# Mutating a nanobody against a bacterial MPN domain-containing protein

Target, a bacterial MPN domain-containing protein: MRLHKLKASESTGTYLVDSPVTETDILLMARQLANLRLRRGRALTSPKEVFSHLQALLADHKHEVFALLLLDSRHRVIAFQELFRGTLDGASVYPREVVKIALEYNAAAMILVHNHPSGDPEPSQADRTLTTKLQEALNLVGVRTLDHIVVGHEGCVSLAELGYL

Starting nanobody, numbered sequentially along the chain: QVQLVESGGGLVQPGGSLRLSCAASGFTFSDYLMIWVRQAPGKGPEWIAYITDSIPRNRDDSTKGRFTISRDNAKNTLYLQMTSLKPEDTALYYCARNNWFDSNKLYRGPGTQVTVSS

Predicted complex (target, then binder):
Amino acid sequence: MRLHKLKASESTGTYLVDSPVTETDILLMARQLANLRLRRGRALTSPKEVFSHLQALLADHKHEVFALLLLDSRHRVIAFQELFRGTLDGASVYPREVVKIALEYNAAAMILVHNHPSGDPEPSQADRTLTTKLQEALNLVGVRTLDHIVVGHEGCVSLAELGYL
Amino acid sequence: QVQLVESGGGLVQPGGSLRLSCAASGFTFSDYLMIWVRQAPGKGPEWIAYITDSIPRNRDDSTKGRFTISRDNAKNTLYLQMTSLKPEDTALYYCARNNWFDSNKLYRGPGTQVTVSS
């Protein structure tokens, strides 16, 4: 199933529903569409291109979710993979598993992604430490870590733009 | 090419106020996180505050409550409103933008001098 309860209309980019939809249905459809938009096969050139899609996917989770945005050598999205749900700490995200996923998808690069359930996207020191740890592991296998994006309800923050990468 | 040009600095007495501006050109200003940095004599650079679309964040505890970062995306201009200025705020103030995906390259302006003294 590509999209929950949506049927493409005759007008490009518009959709119809045949029955009443709940708020939960609307959020699910938005998340499904955001995932499709991330995988449009166009190279990422600015952080704003992904922020709204990542907010749709992650912002309203009650727990921290850690995910990977996997990219090819031209920086086009090839996959979005959730790795962990729950209370995030340094011991919960293993470099071995991140490397395994990168190799399974033959990724050339990746963007690390996680949300803050508080809604505040300010990176913590723990976020920065995890980023360095994963970057070191990925460098050893020739996979470039381009960024780490922290998702909140108020917006997204790029660690690369803050100079932490 | 990316250009950032600061203005609004000068000599001011302790307790005074200044508003710094940073005119941006050569890139889509609204797409990028912007930063104010200062560098005092004998010290390394201090990243004071950053702002995403419109949500400001203070990085430097010594200026919280006194300095406010803002932006006007229609005018491609970044601002720093400074109040309750102290002699230790004397520094060269510059705006900056990191280069996304081209790591370790900082675009910054030449800065504007702020001097707080009697």

All structures and binding outcomes here were computed, with none measured in an experiment.

## R to K at position 57 and W to L at position 100

Changing R to K at position 57 and W to L at position 100 lowered predicted affinity relative to the starting design. In the binder's CDR2 loop, R57 had formed salt bridges with target D120 and E154. In CDR3, W100 had rested against target T45, S46 and P47 and hydrogen-bonded to D147, a bond that leucine's side chain cannot make. The variant could not be placed reliably, and neither mutation could be blamed alone.

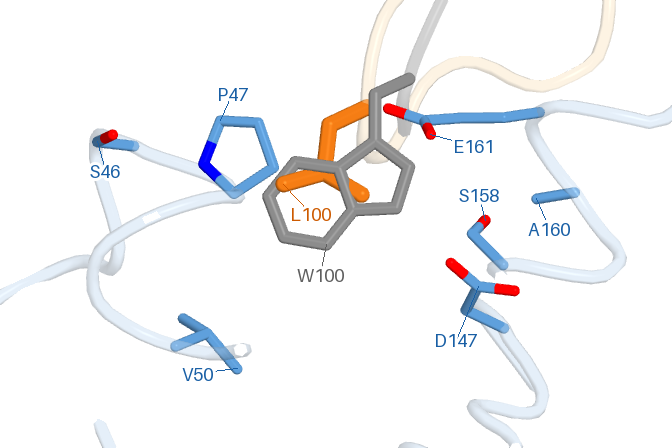
W to L at position 100, with the old side chain gray, the new one orange, and target residues including S46, P47 and D147 blue. In every panel, a dashed line is a polar contact in that particular model; the text follows the consensus of the predictions, so the two can differ.

## L to Y at position 33

The mutation L to Y at position 33 scored below the starting design. L33, in CDR1, had nestled against target E161 and L162, with a backbone hydrogen bond to E161. No trustworthy complex emerged with tyrosine, perhaps because its larger ring crowded this target helix.

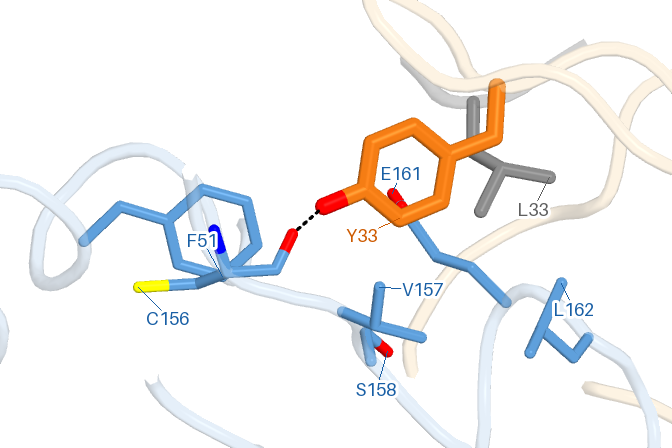
L to Y at position 33, near target F51, E161 and L162.

## N to Y at position 98

Mutating N to Y at position 98 was predicted to diminish binding. The small amide of N98, in CDR3, had hydrogen-bonded to the target backbone at A160 and E161. A rigid aromatic ring probably could not reproduce that geometry, although the variant's placement was too uncertain to tell.

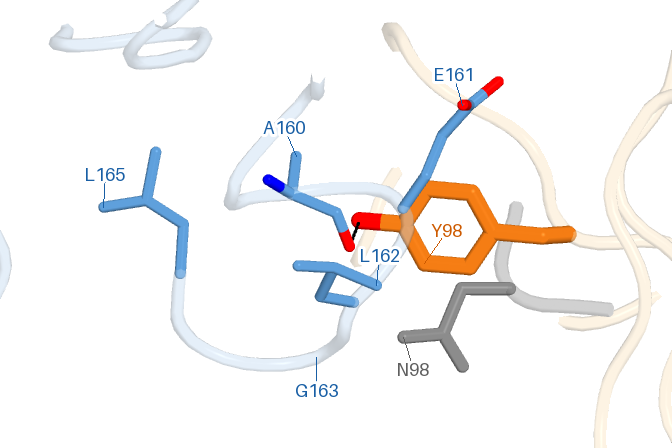
N to Y at position 98, near target A160, E161 and G163.

## F to S at position 101

With F to S at position 101, the design came out behind in the prediction. F101, in CDR3, had lain against target L44 and L146 and made a backbone hydrogen bond to R144. The serine variant had no dependable binding mode, possibly because so small and polar a residue offered those leucines little.

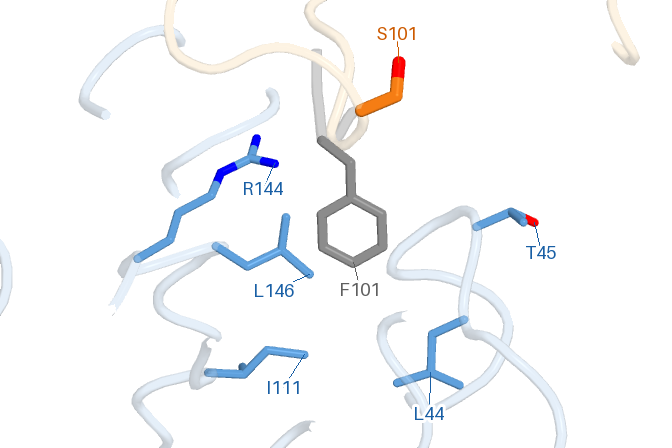
F to S at position 101, near target L44, R144 and L146.

## F to L at position 101

The mutation F to L at position 101 raised predicted affinity, giving the best design so far. Leucine kept the backbone hydrogen bond to target R144 but lost the ring's contacts with L44 and L146. An aromatic residue was evidently unnecessary here, though the contacts did not explain the gain.

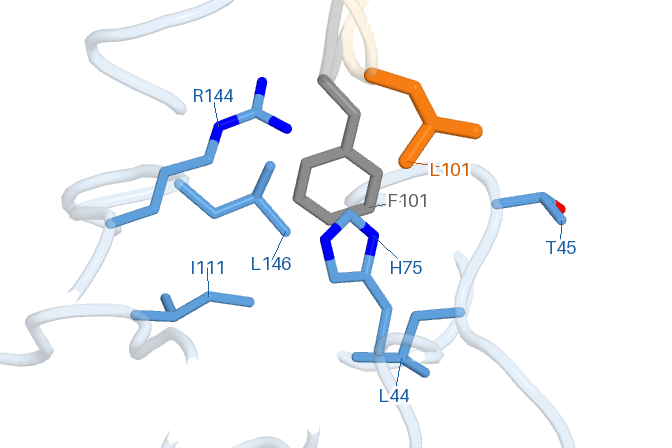
F to L at position 101, near target L44, R144 and L146.

## I to V at position 55 and P to S at position 56

Together, I to V at position 55 and P to S at position 56 scored above the best design so far, and both were kept. V55 retained isoleucine's contact with target E154 and added P121, while position 56 made no lasting contact before or after. Binder S54 gained a hydrogen bond to the target's E154 backbone, and binder Y50 met target V157. Binder W47 and R59 lost interactions with target L162, and R59 also lost its hydrogen bond to Y164. Removing proline may have let CDR2 settle differently, but neither mutation was tested alone.

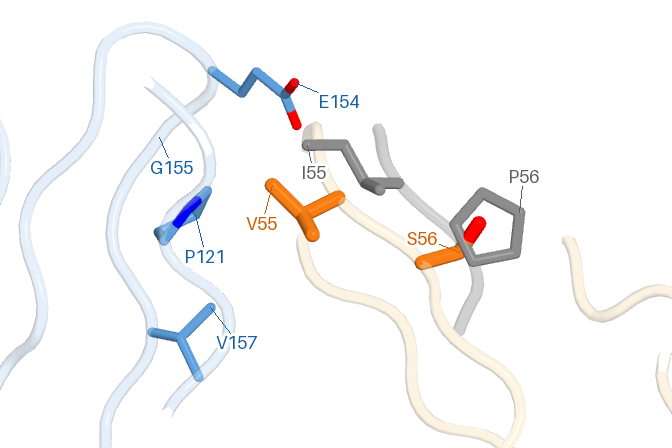
I to V at position 55 and P to S at position 56, near target P121, E154 and V157.

## R to W at position 57

Predicted affinity was much lower with R to W at position 57. Tryptophan still touched target E122, as arginine had, but the salt bridges to D120 and E154 disappeared. Binder Y50 and V55 also lost touch with target V157 and P121, respectively. These acidic target loops appeared to favor a positive charge over aromatic bulk.

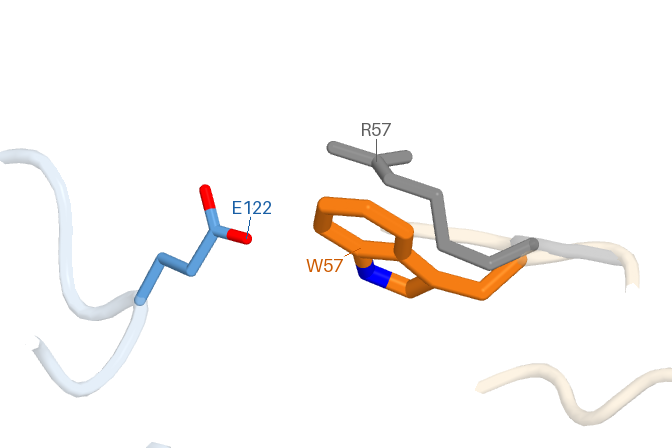
R to W at position 57 beside target E122, with the old binder superimposed on the new pose.

## S to K at position 54 and S to D at position 103

A variant combining S to K at position 54 with S to D at position 103 fell behind in the prediction. K54 leaned against target E154 without serine's hydrogen bond to its backbone, and binder R57 lost its salt bridge there. D103 formed a salt bridge with target R144, which serine had only grazed, but binder L101 lost its backbone bond to that residue. The gains seemingly did not repay the disruption.

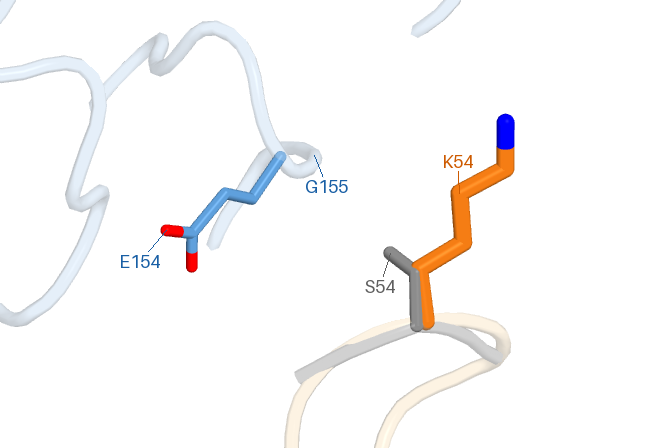
S to K at position 54, near target E154 and G155.

## Y to L at position 50

Changing Y to L at position 50 was predicted to diminish binding sharply. Y50, in CDR2, had sat against target V157 and L162, and the leucine variant could not be positioned with confidence. Hydrophobicity alone seemed insufficient, suggesting that tyrosine's reach, flat ring or hydroxyl mattered.

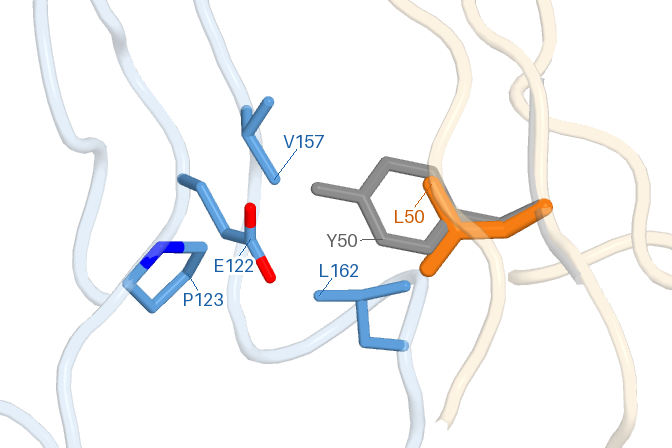
Y to L at position 50, overlaid on the earlier design's pose near target E122, V157 and L162.

## N to M at position 98

The variant with N to M at position 98 scored far below the best design so far. Methionine still touched target E161 but lost the hydrogen bond to its backbone. A new salt bridge between binder D31 and target K48 did not rescue it. A nonpolar side chain may have suited the backbone groups at this helix end poorly.

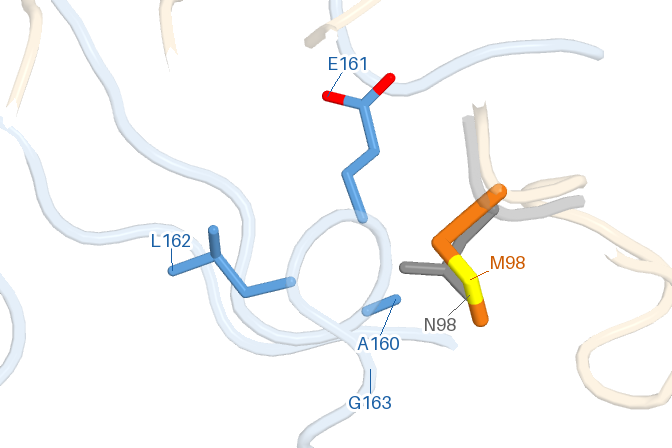
N to M at position 98, near target A160, E161 and G163.

## S to T at position 54

Mutating S to T at position 54 was predicted to boost binding, and the change was carried forward. Threonine preserved the hydrogen bond to the target's E154 backbone. Binder W47 regained its contact with target L162, and binder R59 its hydrogen bond to Y164. Threonine's extra methyl group may have steadied the loop while leaving the hydroxyl available.

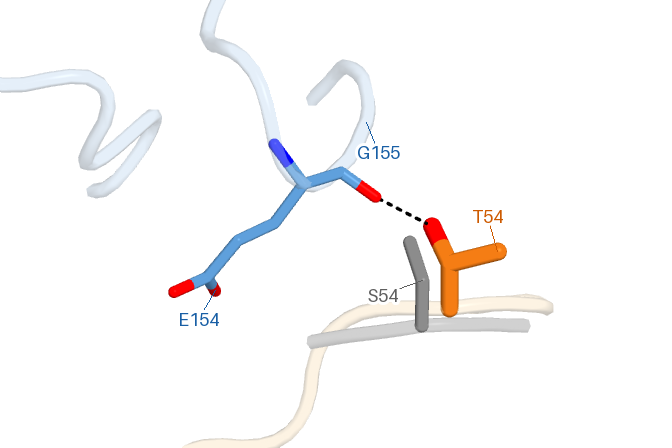
S to T at position 54, near target E154 and G155.

## L to E at position 101

With L to E at position 101, predicted affinity dropped steeply. Glutamate lost the backbone hydrogen bond to target R144 and only brushed T45, and the restored contacts of binder W47 and R59 vanished again. No salt bridge formed with R144, so the charge was probably left unpaired near the target's hydrophobic L44 and L146.

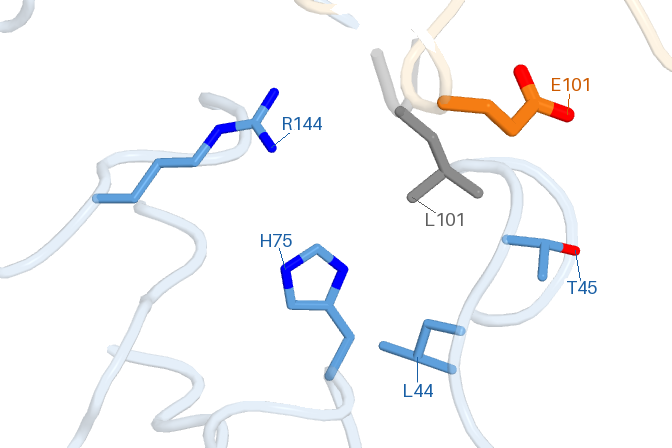
L to E at position 101, near target L44, T45 and R144.

## N to R at position 98 and N to K at position 104

Pairing N to R at position 98 with N to K at position 104 came out ahead in the prediction, and both joined the best design so far. R98 gave up asparagine's hydrogen bonds to the target backbone and lay along E161 and G163. Position 104 had no persistent contact in either form. Binder S103 gained a contact with target A160, while binder Y50 lost V157.

Position 98 could therefore accept a large residue and do without those hydrogen bonds. Arginine's flexibility and positive charge may have suited the acidic helix end better than tyrosine or methionine did, but its contribution could not be separated from that of K104.

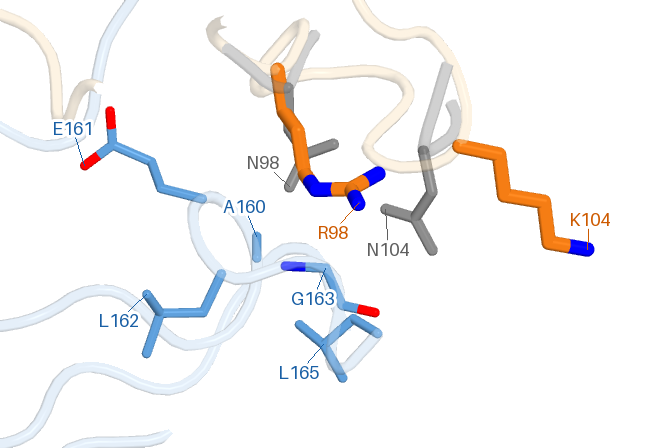
N to R at position 98 and N to K at position 104, with target A160, E161 and G163.

## L to F at position 33 and R to K at position 57

The combination of L to F at position 33 and R to K at position 57 scored far below the best design so far. L33 had fitted against target E161 and L162, and R57 had bridged D120 and E154, but the variant yielded no reliable complex. Phenylalanine may have crowded the helix, and lysine may have lacked arginine's broad reach. The result echoed earlier losses at both positions without isolating either.

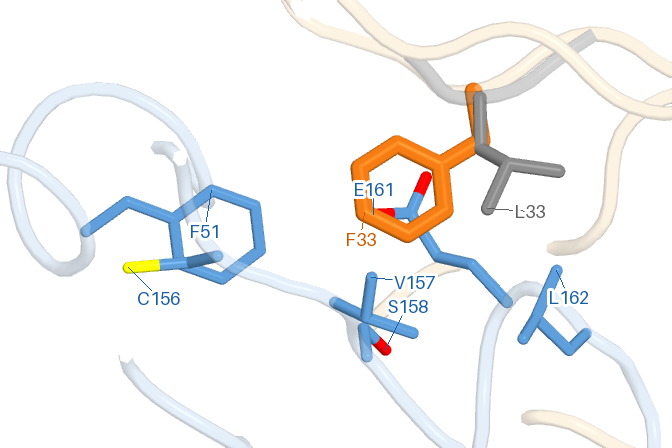
L to F at position 33, near target F51, E161 and L162.

## V to Y at position 55 and L to H at position 101

Predicted affinity was essentially unchanged by V to Y at position 55 with L to H at position 101, so neither was kept. Y55 retained target P121 and V157 and hydrogen-bonded to D120, but left E154, as did the salt bridge from binder R57. H101 kept the backbone bond to target R144, exchanged L146 for T45 and hydrogen-bonded to H75. The gains and losses may have cancelled.

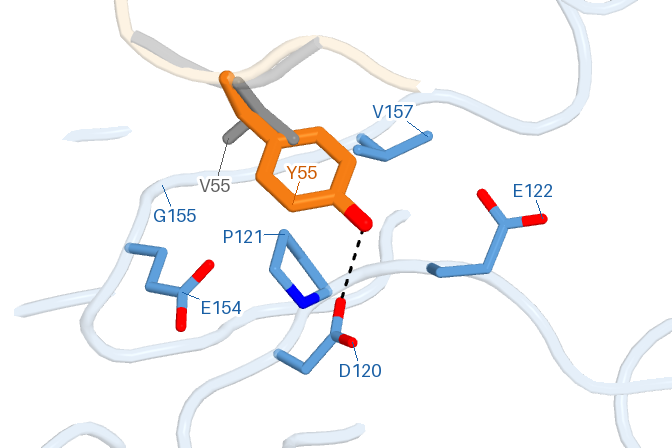
V to Y at position 55, near target D120, P121 and V157.

## D to T at position 53 and T to G at position 54

Changing D to T at position 53 and T to G at position 54 lowered predicted affinity. The salt bridge from D53 to target K48 and the hydrogen bond from T54 to the E154 backbone both gave way to glancing contacts. Binder S30 and Y32 also lost their interactions with target K48 and S46, suggesting that this part of CDR2 helped hold CDR1 against the target.

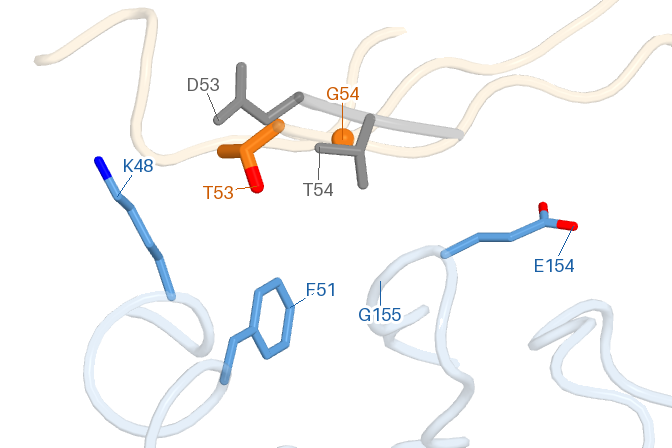
D to T at position 53 and T to G at position 54, near target K48 and E154.

## Y to N at position 50 and W to V at position 100

The variant carrying Y to N at position 50 and W to V at position 100 came out far behind in the prediction. Y50 had hydrogen-bonded to target E122 and touched L162. W100 had spread across target L44 through P47, I111 and L146 while hydrogen-bonding to D147. The smaller replacements probably could not cover these surfaces, though no credible placement was available to confirm this.

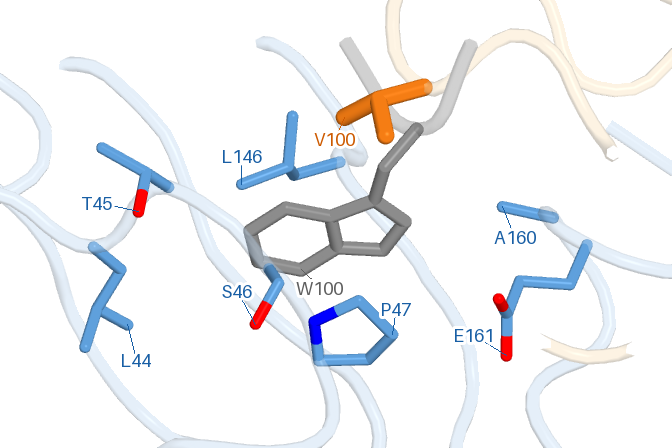
W to V at position 100, overlaid on the earlier design's pose near target L44, P47 and L146.

## The final design

The best design overall carried S to T at position 54, I to V at 55, P to S at 56, N to R at 98, F to L at 101 and N to K at 104. Its predicted affinity was much higher than the starting design's, and its interface was modelled with confidence.

Final sequence: QVQLVESGGGLVQPGGSLRLSCAASGFTFSDYLMIWVRQAPGKGPEWIAYITDTVSRNRDDSTKGRFTISRDNAKNTLYLQMTSLKPEDTALYYCARRNWLDSKKLYRGPGTQVTVSS

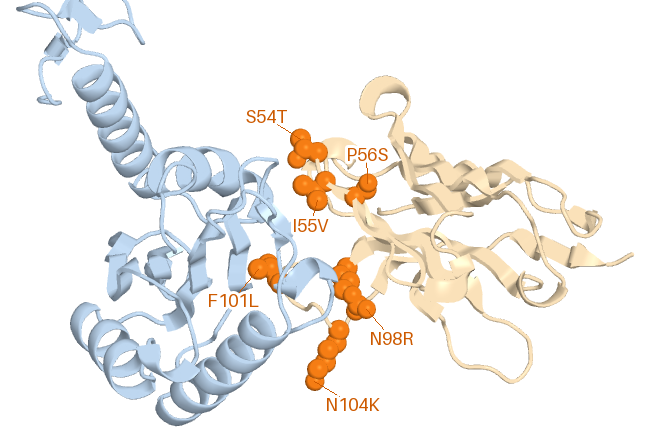
The final complex, with the target pale blue, the binder pale orange and the mutated side chains as orange spheres.

## What this target wanted from a binder

In CDR2, the predictions favored complementary charges, with R57 facing target D120 and E154, and D53 facing K48. They also favored tyrosine at 50 against target L162 and a small hydroxyl-bearing residue at 54, preferably threonine, for the E154 backbone. V55 and S56 were supported only as a pair.

Elsewhere, they favored leucine at 33 against the target's E161 and L162, tryptophan at 100 spanning P47 and D147, and leucine at 101 with its backbone bond to R144 intact. Position 98 did best with a polar side chain, either asparagine or, better still, arginine accompanied by K104.

The predictions argued against aromatic residues at 33, tryptophan at 57, leucine at 50, tyrosine or methionine at 98, and serine or glutamate at 101. Shrinking W100 or placing lysine at 57 also fared poorly, though only in paired mutations. Added contacts did not reliably raise predicted affinity when they displaced existing ones.